The target is the response regulator protein GraR from Jeotgalibaca porci, or possibly one domain of it.

Target sequence: MELTRNEFRILQLLMERKGSTVSREAMMTRLWEGDSFVDENTLTVNINRLRRKLEAAGLTDFITTKKGMGYLICT

Starting nanobody, numbered sequentially along the chain: EVQLVESGGGLVQPGGSLRLSCAASGFTFSNDIMAWFRQAPGKEREGVSGISPDRSKIYYADSVKGRFTISSDNAKNTVYLQMNSLRPEDTAVYYCARLVLYRGSSGRYSFKLYWGKGTLVTVSS

Computed backbone of the complex, before any changes:
Amino acid sequence: MELTRNEFRILQLLMERKGSTVSREAMMTRLWEGDSFVDENTLTVNINRLRRKLEAAGLTDFITTKKGMGYLICT
Amino acid sequence: EVQLVESGGGLVQPGGSLRLSCAASGFTFSNDIMAWFRQAPGKEREGVSGISPDRSKIYYADSVKGRFTISSDNAKNTVYLQMNSLRPEDTAVYYCARLVLYRGSSGRYSFKLYWGKGTLVTVSS
């Protein structure tokens, strides 16, 4: 499954933090350290695209939204 | 190429134990997540347990916490699922899965998801 740079970095961060909620701020900070400025709306779009790509590959509900806290990878 | 082969399924009585193995070939454990999923008849596939490449992060679904234990032997490229105190609701086909991130030489980014063929676990008296 092909990913954009931002989708890849988001997935990489979530995999590094498996089992832990990663805040939206932590994600945007990590992406900015990689010279990708990402605002709240862009982050939401990339998370939804990444979710769809994972579902297409057979991983339904792989990324969990923790309302008000961020995202994590669940099995 | 990457192959995942599960083994260790079978018929067991409630309260019994089984140990599933997932032998991986065509790669070494690095920069990936290994996980167990299961699918009962008429239900969607659900996550059971997962382990990060450096074994620092381990996850269990609430329904299996305290009963199932995931582990790995990187020298053998094998991931295990020890299932204790089995219940009829644990009856399912159990799948090993590997999610790997790739960065190609052309600067393309991708992931690949690999599934095993599954191993049937039946818990019945």

Every structure and outcome here is a computer model's prediction, and none comes from an experiment.

## Step 1: Gly50Thr and Tyr109Arg

The binder takes Gly50Thr in CDR2 and Tyr109Arg in CDR3. The model cannot place the starting nanobody reliably, so neither old residue has known partners.

The variant ranks worse. Its placement is also uncertain, leaving no contacts to explain why, and the starting sequence remains the working design.

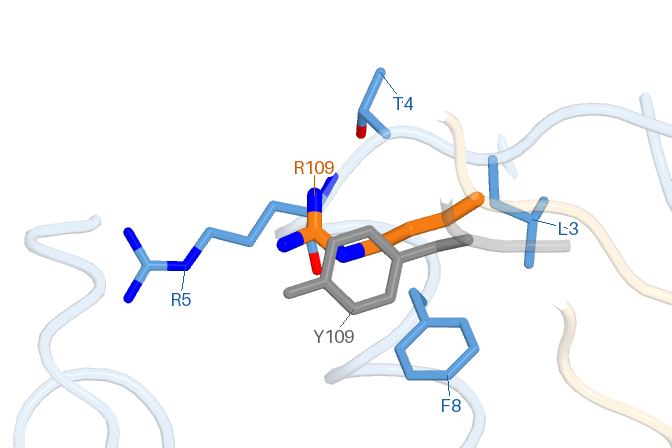
Tyr109Arg near target Leu3, Thr4, Arg5 and Phe8, with the old side chain gray, the new one orange and target residues blue. Only one of the repeated predictions is pictured each time, with dashes for its possible hydrogen bonds; the description keeps to bonds found in a majority of the models.

## Step 2: Ser110Asn and Leu113Asn

Ser110Asn and Leu113Asn put polar amides into CDR3, at positions with no established contacts.

Predicted binding is weaker. No dependable arrangement emerges to suggest a cause, and both mutations are dropped.

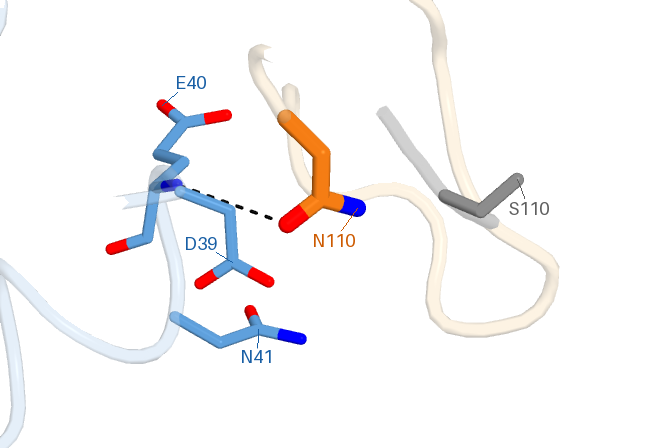
Ser110Asn near target Asp39, Glu40 and Asn41, with the old binder overlaid on the new pose.

## Step 3: Ala35Ile and Leu101Arg

Ala35Ile enlarges a CDR1 side chain, and Leu101Arg adds a charge to CDR3. Neither original residue has a known partner.

This variant is less likely to bind, by the model. The complex stays too uncertain to interpret, and the working design is unchanged.

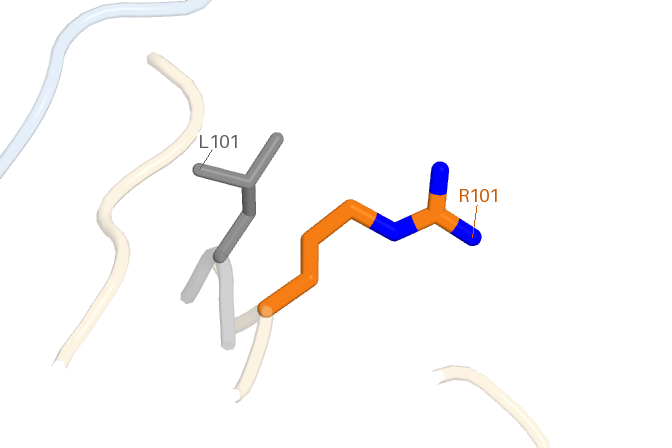
Leu101Arg, with the old binder overlaid on the new pose and no target residue close enough to draw.

## Step 4: Tyr59Lys

In CDR2, Tyr59Lys trades an aromatic ring, its contacts still undefined, for a flexible, charged chain.

Predicted affinity is lower, so tyrosine stays. Losing the ring may matter, but no reliable structure supports that idea.

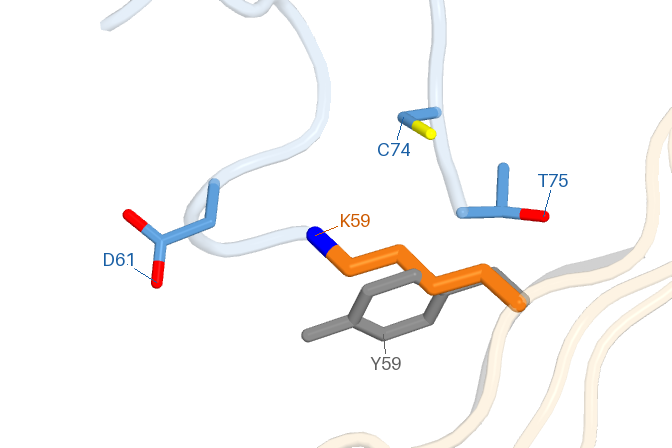
Tyr59Lys near target Asp61, Cys74 and Thr75, with the old binder overlaid on the new pose.

## Step 5: Asn31Phe and Ser110Phe

Asn31Phe in CDR1 and Ser110Phe in CDR3 replace small polar residues, neither with defined contacts, with aromatic ones.

The result is expected to be a far stronger binder and becomes the working design. The model now settles on a pose, with Phe110 against target Met1 and Glu2, while Phe31 has no consistent partner. Added nonpolar surface may help secure CDR3 at the start of the target chain, though the effects of the mutations cannot be separated.

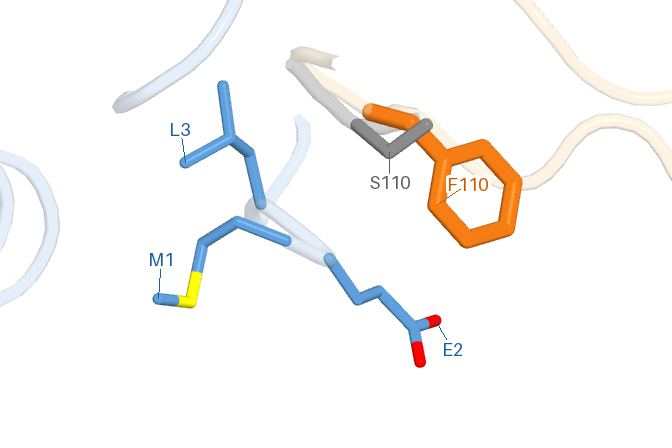
Ser110Phe beside target Met1, Glu2 and Leu3.

## Step 6: Lys57Leu and Leu99Ile

The mutations are Lys57Leu in CDR2 and Leu99Ile in CDR3. Lys57 hydrogen-bonds to the backbone of target Met15 and Arg17 and lies against Met15 and Ile73. Leu99 touches target Phe62.

Predicted binding is much weaker, and the pair is discarded. Leu57 reaches only target Lys18, while Ile99 meets target Leu59 and Phe62. Binder Phe31 and Leu113 gain contacts, but binder Phe37 and Gly47 lose target Gly58, and binder Tyr59 loses its hydrogen bond to target Thr60. Such scattered changes suggest that the nanobody has shifted away from the target's Gly58–Thr60 loop.

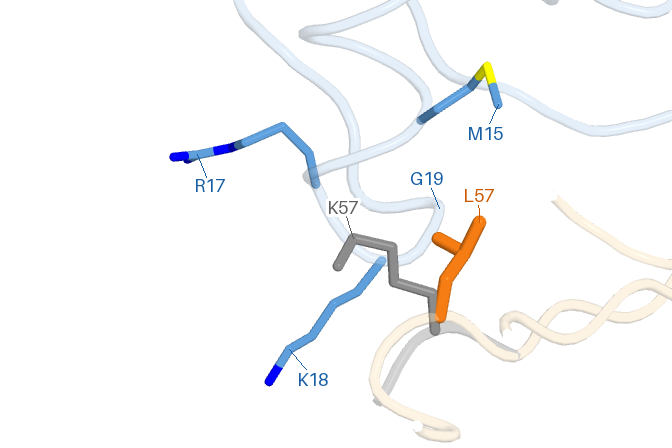
Lys57Leu near target Met15, Arg17, Lys18 and Gly19, with the old binder overlaid on the new pose.

## Step 7: Phe111Leu

Phe111Leu shrinks a CDR3 side chain. Phe111 forms a backbone hydrogen bond with target Met1, and it nestles among Met1, Leu3, Leu11, Lys53, Leu54 and Ala57.

The variant ranks better and is carried forward. Leu111 keeps only the hydrogen bond and packing with Met1. Binder Leu99 also loses target Phe62, and Phe110 loses Met1. These losses do not explain the gain, although a compact side chain might sit here with less strain.

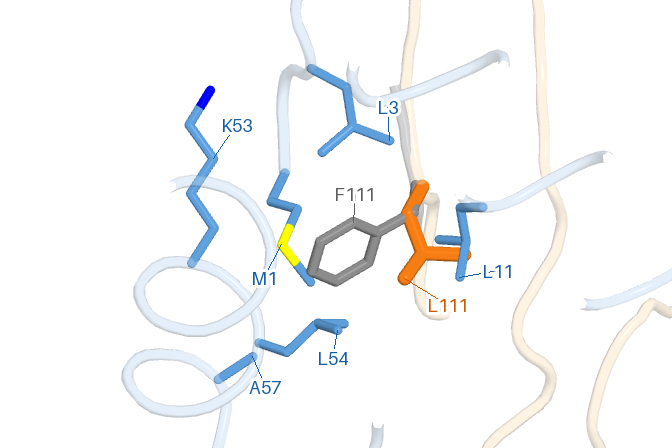
Phe111Leu with target Met1, Leu3, Leu11, Lys53, Leu54 and Ala57.

## Step 8: Tyr59Phe and Tyr109Gln

This step combines Tyr59Phe and Tyr109Gln. Binder Tyr59 rests against target Leu59 and Phe62 and hydrogen-bonds to the Thr60 backbone. Tyr109 pairs its backbone with target Leu3 and lies across Leu3, Arg5 and Phe8.

By the model, binding is far less likely, and the pose becomes unreliable again. Removing the hydroxyl at 59, the ring at 109, or both could be responsible. The working design keeps its tyrosines.

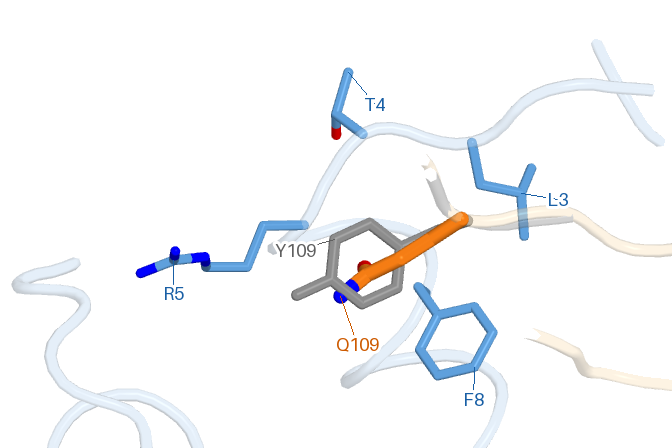
Tyr109Gln near target Leu3, Thr4, Arg5 and Phe8.

## Step 9: Lys57Met and Leu113Phe

Lys57Met is paired with Leu113Phe. In the working design, Lys57 hydrogen-bonds to the target Arg17 backbone and touches Ile73, while Leu113 has no lasting contact.

Predicted affinity is higher, and both mutations join the working design. Binder Met57 lies among target Met15, Lys18, Gly19 and Ile73, and Phe113 reaches target Met1 and Ala57. Binder Asp54 gains a salt bridge to Lys18, and Tyr59 now touches target Cys74. Methionine keeps lysine's unbranched shape without placing a positive charge beside Lys18, which may help, as may the new ring's packing.

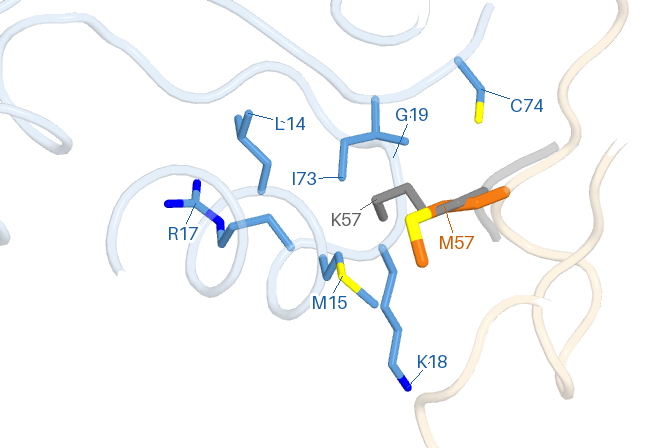
Lys57Met among target Leu14, Met15, Arg17, Lys18, Gly19, Ile73 and Cys74.

## Step 10: Tyr59Trp

Tyr59Trp enlarges the binder ring that contacts target Leu59, Phe62 and Cys74 and hydrogen-bonds to the Thr60 backbone.

Predicted binding is about the same, and tyrosine is retained. Trp59 loses Cys74 but preserves the rest. Both residues combine an aromatic face with a hydrogen-bond donor, which may be why either serves.

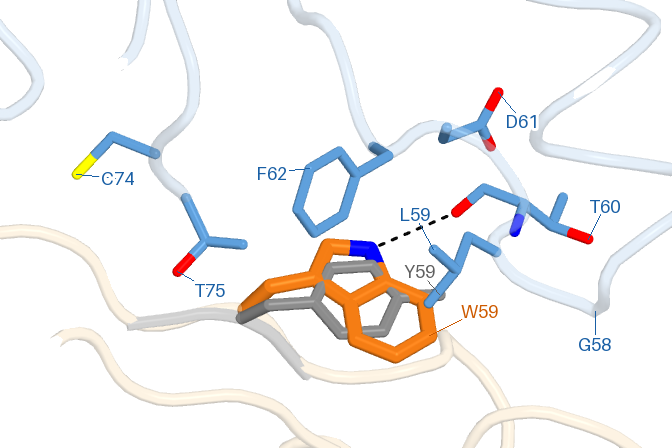
Tyr59Trp beside the target stretch from Gly58 to Phe62, along with Cys74 and Thr75.

## Step 11: Leu111Met

Leu111Met lengthens a binder residue whose packing and backbone hydrogen bond involve only target Met1.

This is expected to be a weaker binder, so leucine stays. Met111 keeps those interactions and extends to target Leu3 and Leu54. As with phenylalanine, a longer reach accompanies a poorer prediction. Crowding is conceivable, but the contacts show no clear cause.

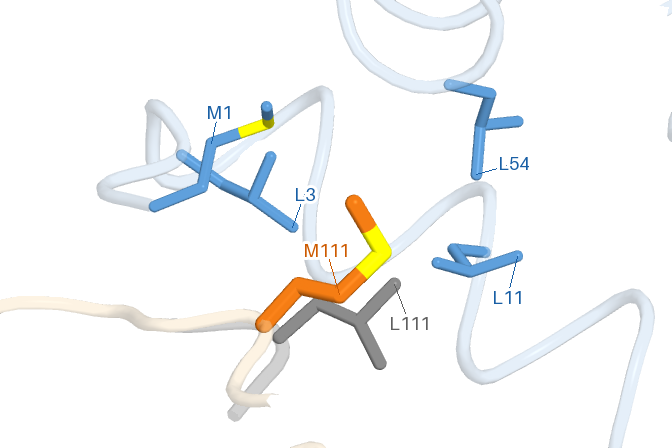
Leu111Met with target Met1, Leu3, Leu11 and Leu54.

## Step 12: Tyr59Ile and Tyr109Trp

The binder takes Tyr59Ile and Tyr109Trp. Tyr59 engages target Leu59, Thr60, Phe62 and Cys74, and Tyr109 covers target Leu3, Arg5 and Phe8.

The pair ranks far worse and is set aside. Ile59 touches only target Phe62 and Ile73, and its side chain cannot hydrogen-bond to Thr60. Trp109 retains the backbone bond to Leu3 but no longer packs against it. Either loss could loosen the interface.

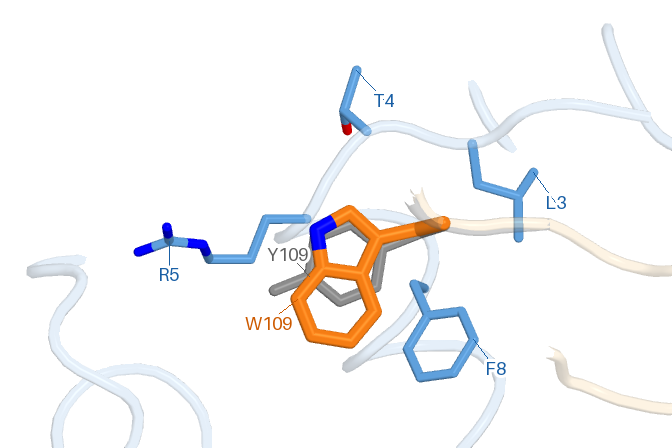
Tyr109Trp beside target Leu3, Thr4, Arg5 and Phe8.

## Step 13: Tyr59Ser and Leu111Phe

Tyr59Ser removes the ring lying against target Leu59, Phe62 and Cys74. Leu111Phe restores the original residue where leucine touches only target Met1.

Predicted affinity is much lower, and neither is kept. Ser59 still bonds to target Thr60 and touches Leu59 and Phe62, while Phe111 regains target Leu3, Leu54 and Ala57. However, the bond from binder Gly47 to target Gly58 disappears, as does the salt bridge from binder Asp54 to target Lys18. Phe111 was already disfavored in step 7, and serine's small surface may add to the cost.

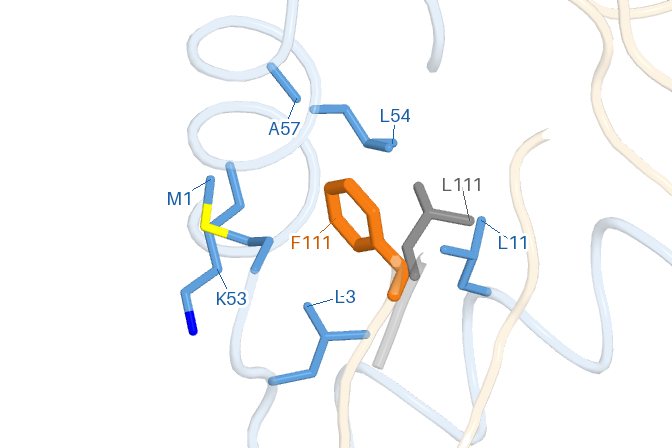
Leu111Phe with target Met1, Leu3, Leu11, Lys53, Leu54 and Ala57.

## Step 14: Ile58Trp and Phe113Leu

Ile58Trp changes a CDR2 residue that just grazes target Cys74 and Thr75. Phe113Leu removes the ring touching target Met1 and Ala57.

The model finds this variant less likely to bind, and the working design stands. Trp58 remains peripheral, and Leu113 finds no stable partner. Lost packing at 113 is a plausible cause, though tryptophan may contribute.

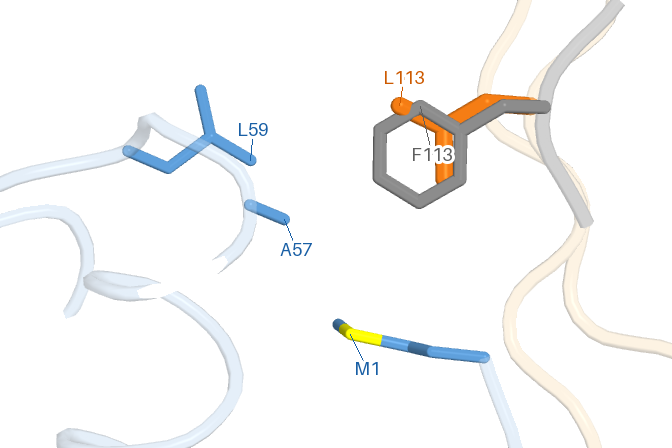
Phe113Leu near target Met1, Ala57 and Leu59.

## Step 15: Tyr59His and Tyr109Arg

Tyr59His and Tyr109Arg alter the binder rings facing target Leu59, Phe62 and Cys74 on one side and target Leu3, Arg5 and Phe8 on the other.

Predicted binding is weaker, so both tyrosines remain. His59 keeps the hydrogen bond to target Thr60 but loses Leu59. Arg109 keeps its backbone bond to Leu3, loses the packing there, and brings positive charge close to target Arg5. Repulsion and reduced packing may both play a part.

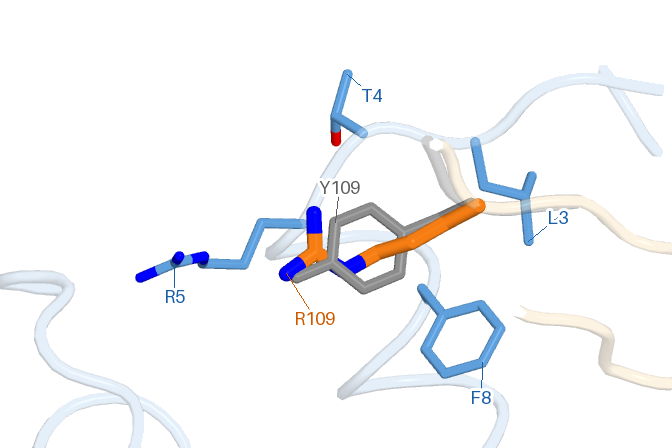
Tyr109Arg beside target Leu3, Thr4, Arg5 and Phe8.

## Step 16: Tyr102Leu and Phe113Met

Tyr102Leu and Phe113Met both lie in CDR3. Tyr102 brushes target Phe8, and Phe113 contacts target Met1 and Ala57.

The variant ranks about the same and is not adopted. Leu102 is similarly marginal, while Met113 holds Ala57 alone. Reaching Ala57, which leucine at 113 fails to do, may be sufficient.

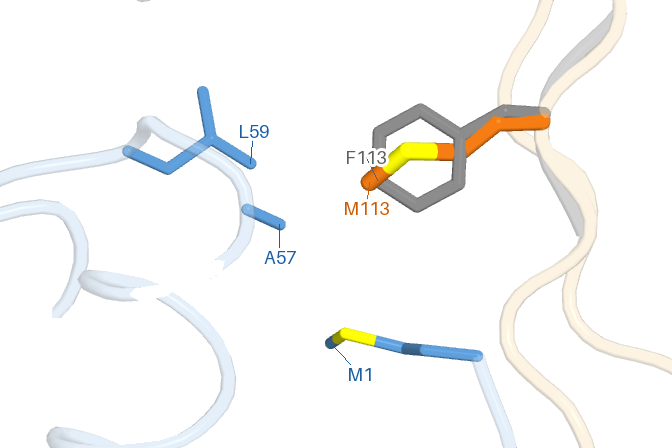
Phe113Met near target Met1, Ala57 and Leu59.

## Step 17: Arg103Leu and Phe110Leu

Arg103Leu and Phe110Leu also change CDR3. Arg103 only skims target Phe8, and Phe110 leans against target Glu2.

Predicted affinity is essentially unchanged, and the working design is kept. Each leucine repeats its predecessor's contact, and binder Tyr109 adds target Thr4. Position 110 apparently does not require a ring.

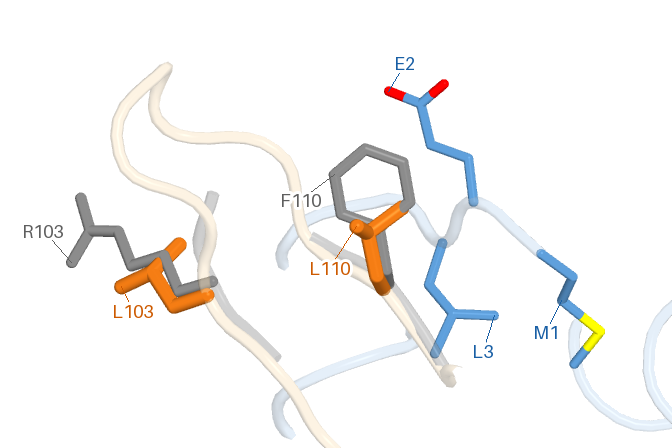
Phe110Leu and Arg103Leu, with target Met1, Glu2 and Leu3 drawn.

## What the predictions favor

The best design comes from step 9 and carries Asn31Phe, Lys57Met, Ser110Phe, Phe111Leu and Leu113Phe. It ranks far better than the start, with a confidently modelled interface.

Final sequence: EVQLVESGGGLVQPGGSLRLSCAASGFTFSFDIMAWFRQAPGKEREGVSGISPDRSMIYYADSVKGRFTISSDNAKNTVYLQMNSLRPEDTAVYYCARLVLYRGSSGRYFLKFYWGKGTLVTVSS

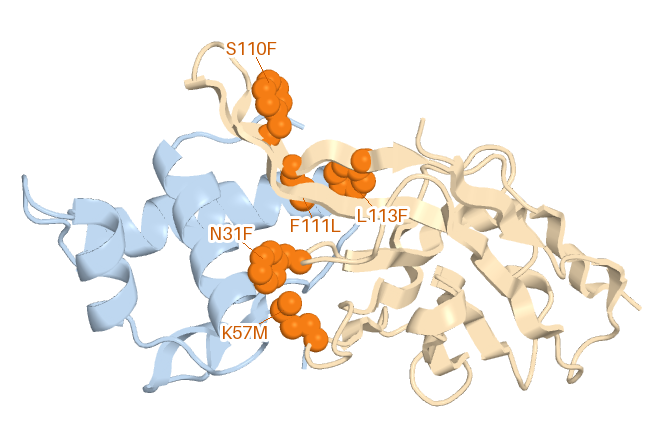
The final complex, with the target pale blue, the binder pale orange and side chains that differ from the start as orange spheres.

Along the target's first residues, the predictions favor a CDR3 that pairs backbone to backbone, binder 109 with Leu3 and binder 111 with Met1. They favor tyrosine at 109, leucine at 111, phenylalanine or leucine at 110, and phenylalanine or methionine at 113 to reach target Ala57. Nearby, binder Arg108 forms a salt bridge with target Glu2, and binder Leu101 covers target Phe8, Leu11, Gln12 and Met15.

In CDR2, they favor tyrosine or tryptophan at 59, offering a large ring to target Leu59 and Phe62 and a hydrogen bond to Thr60. Binder Met57 suits the patch around target Met15 and Ile73, alongside the salt bridge from binder Asp54 to target Lys18. Framework residues Phe37 and Gly47 hold the loop at target Gly58. Binder positions 102 and 103 appear tolerant.

The predictions argue against longer or bulkier side chains at binder 111, small ones at 59, positive charge beside target Arg5, and changes that loosen the hold on target Gly58. Because most mutations came in pairs, the evidence is firmest for Leu111 and for the interchangeability of Tyr59 and Trp59.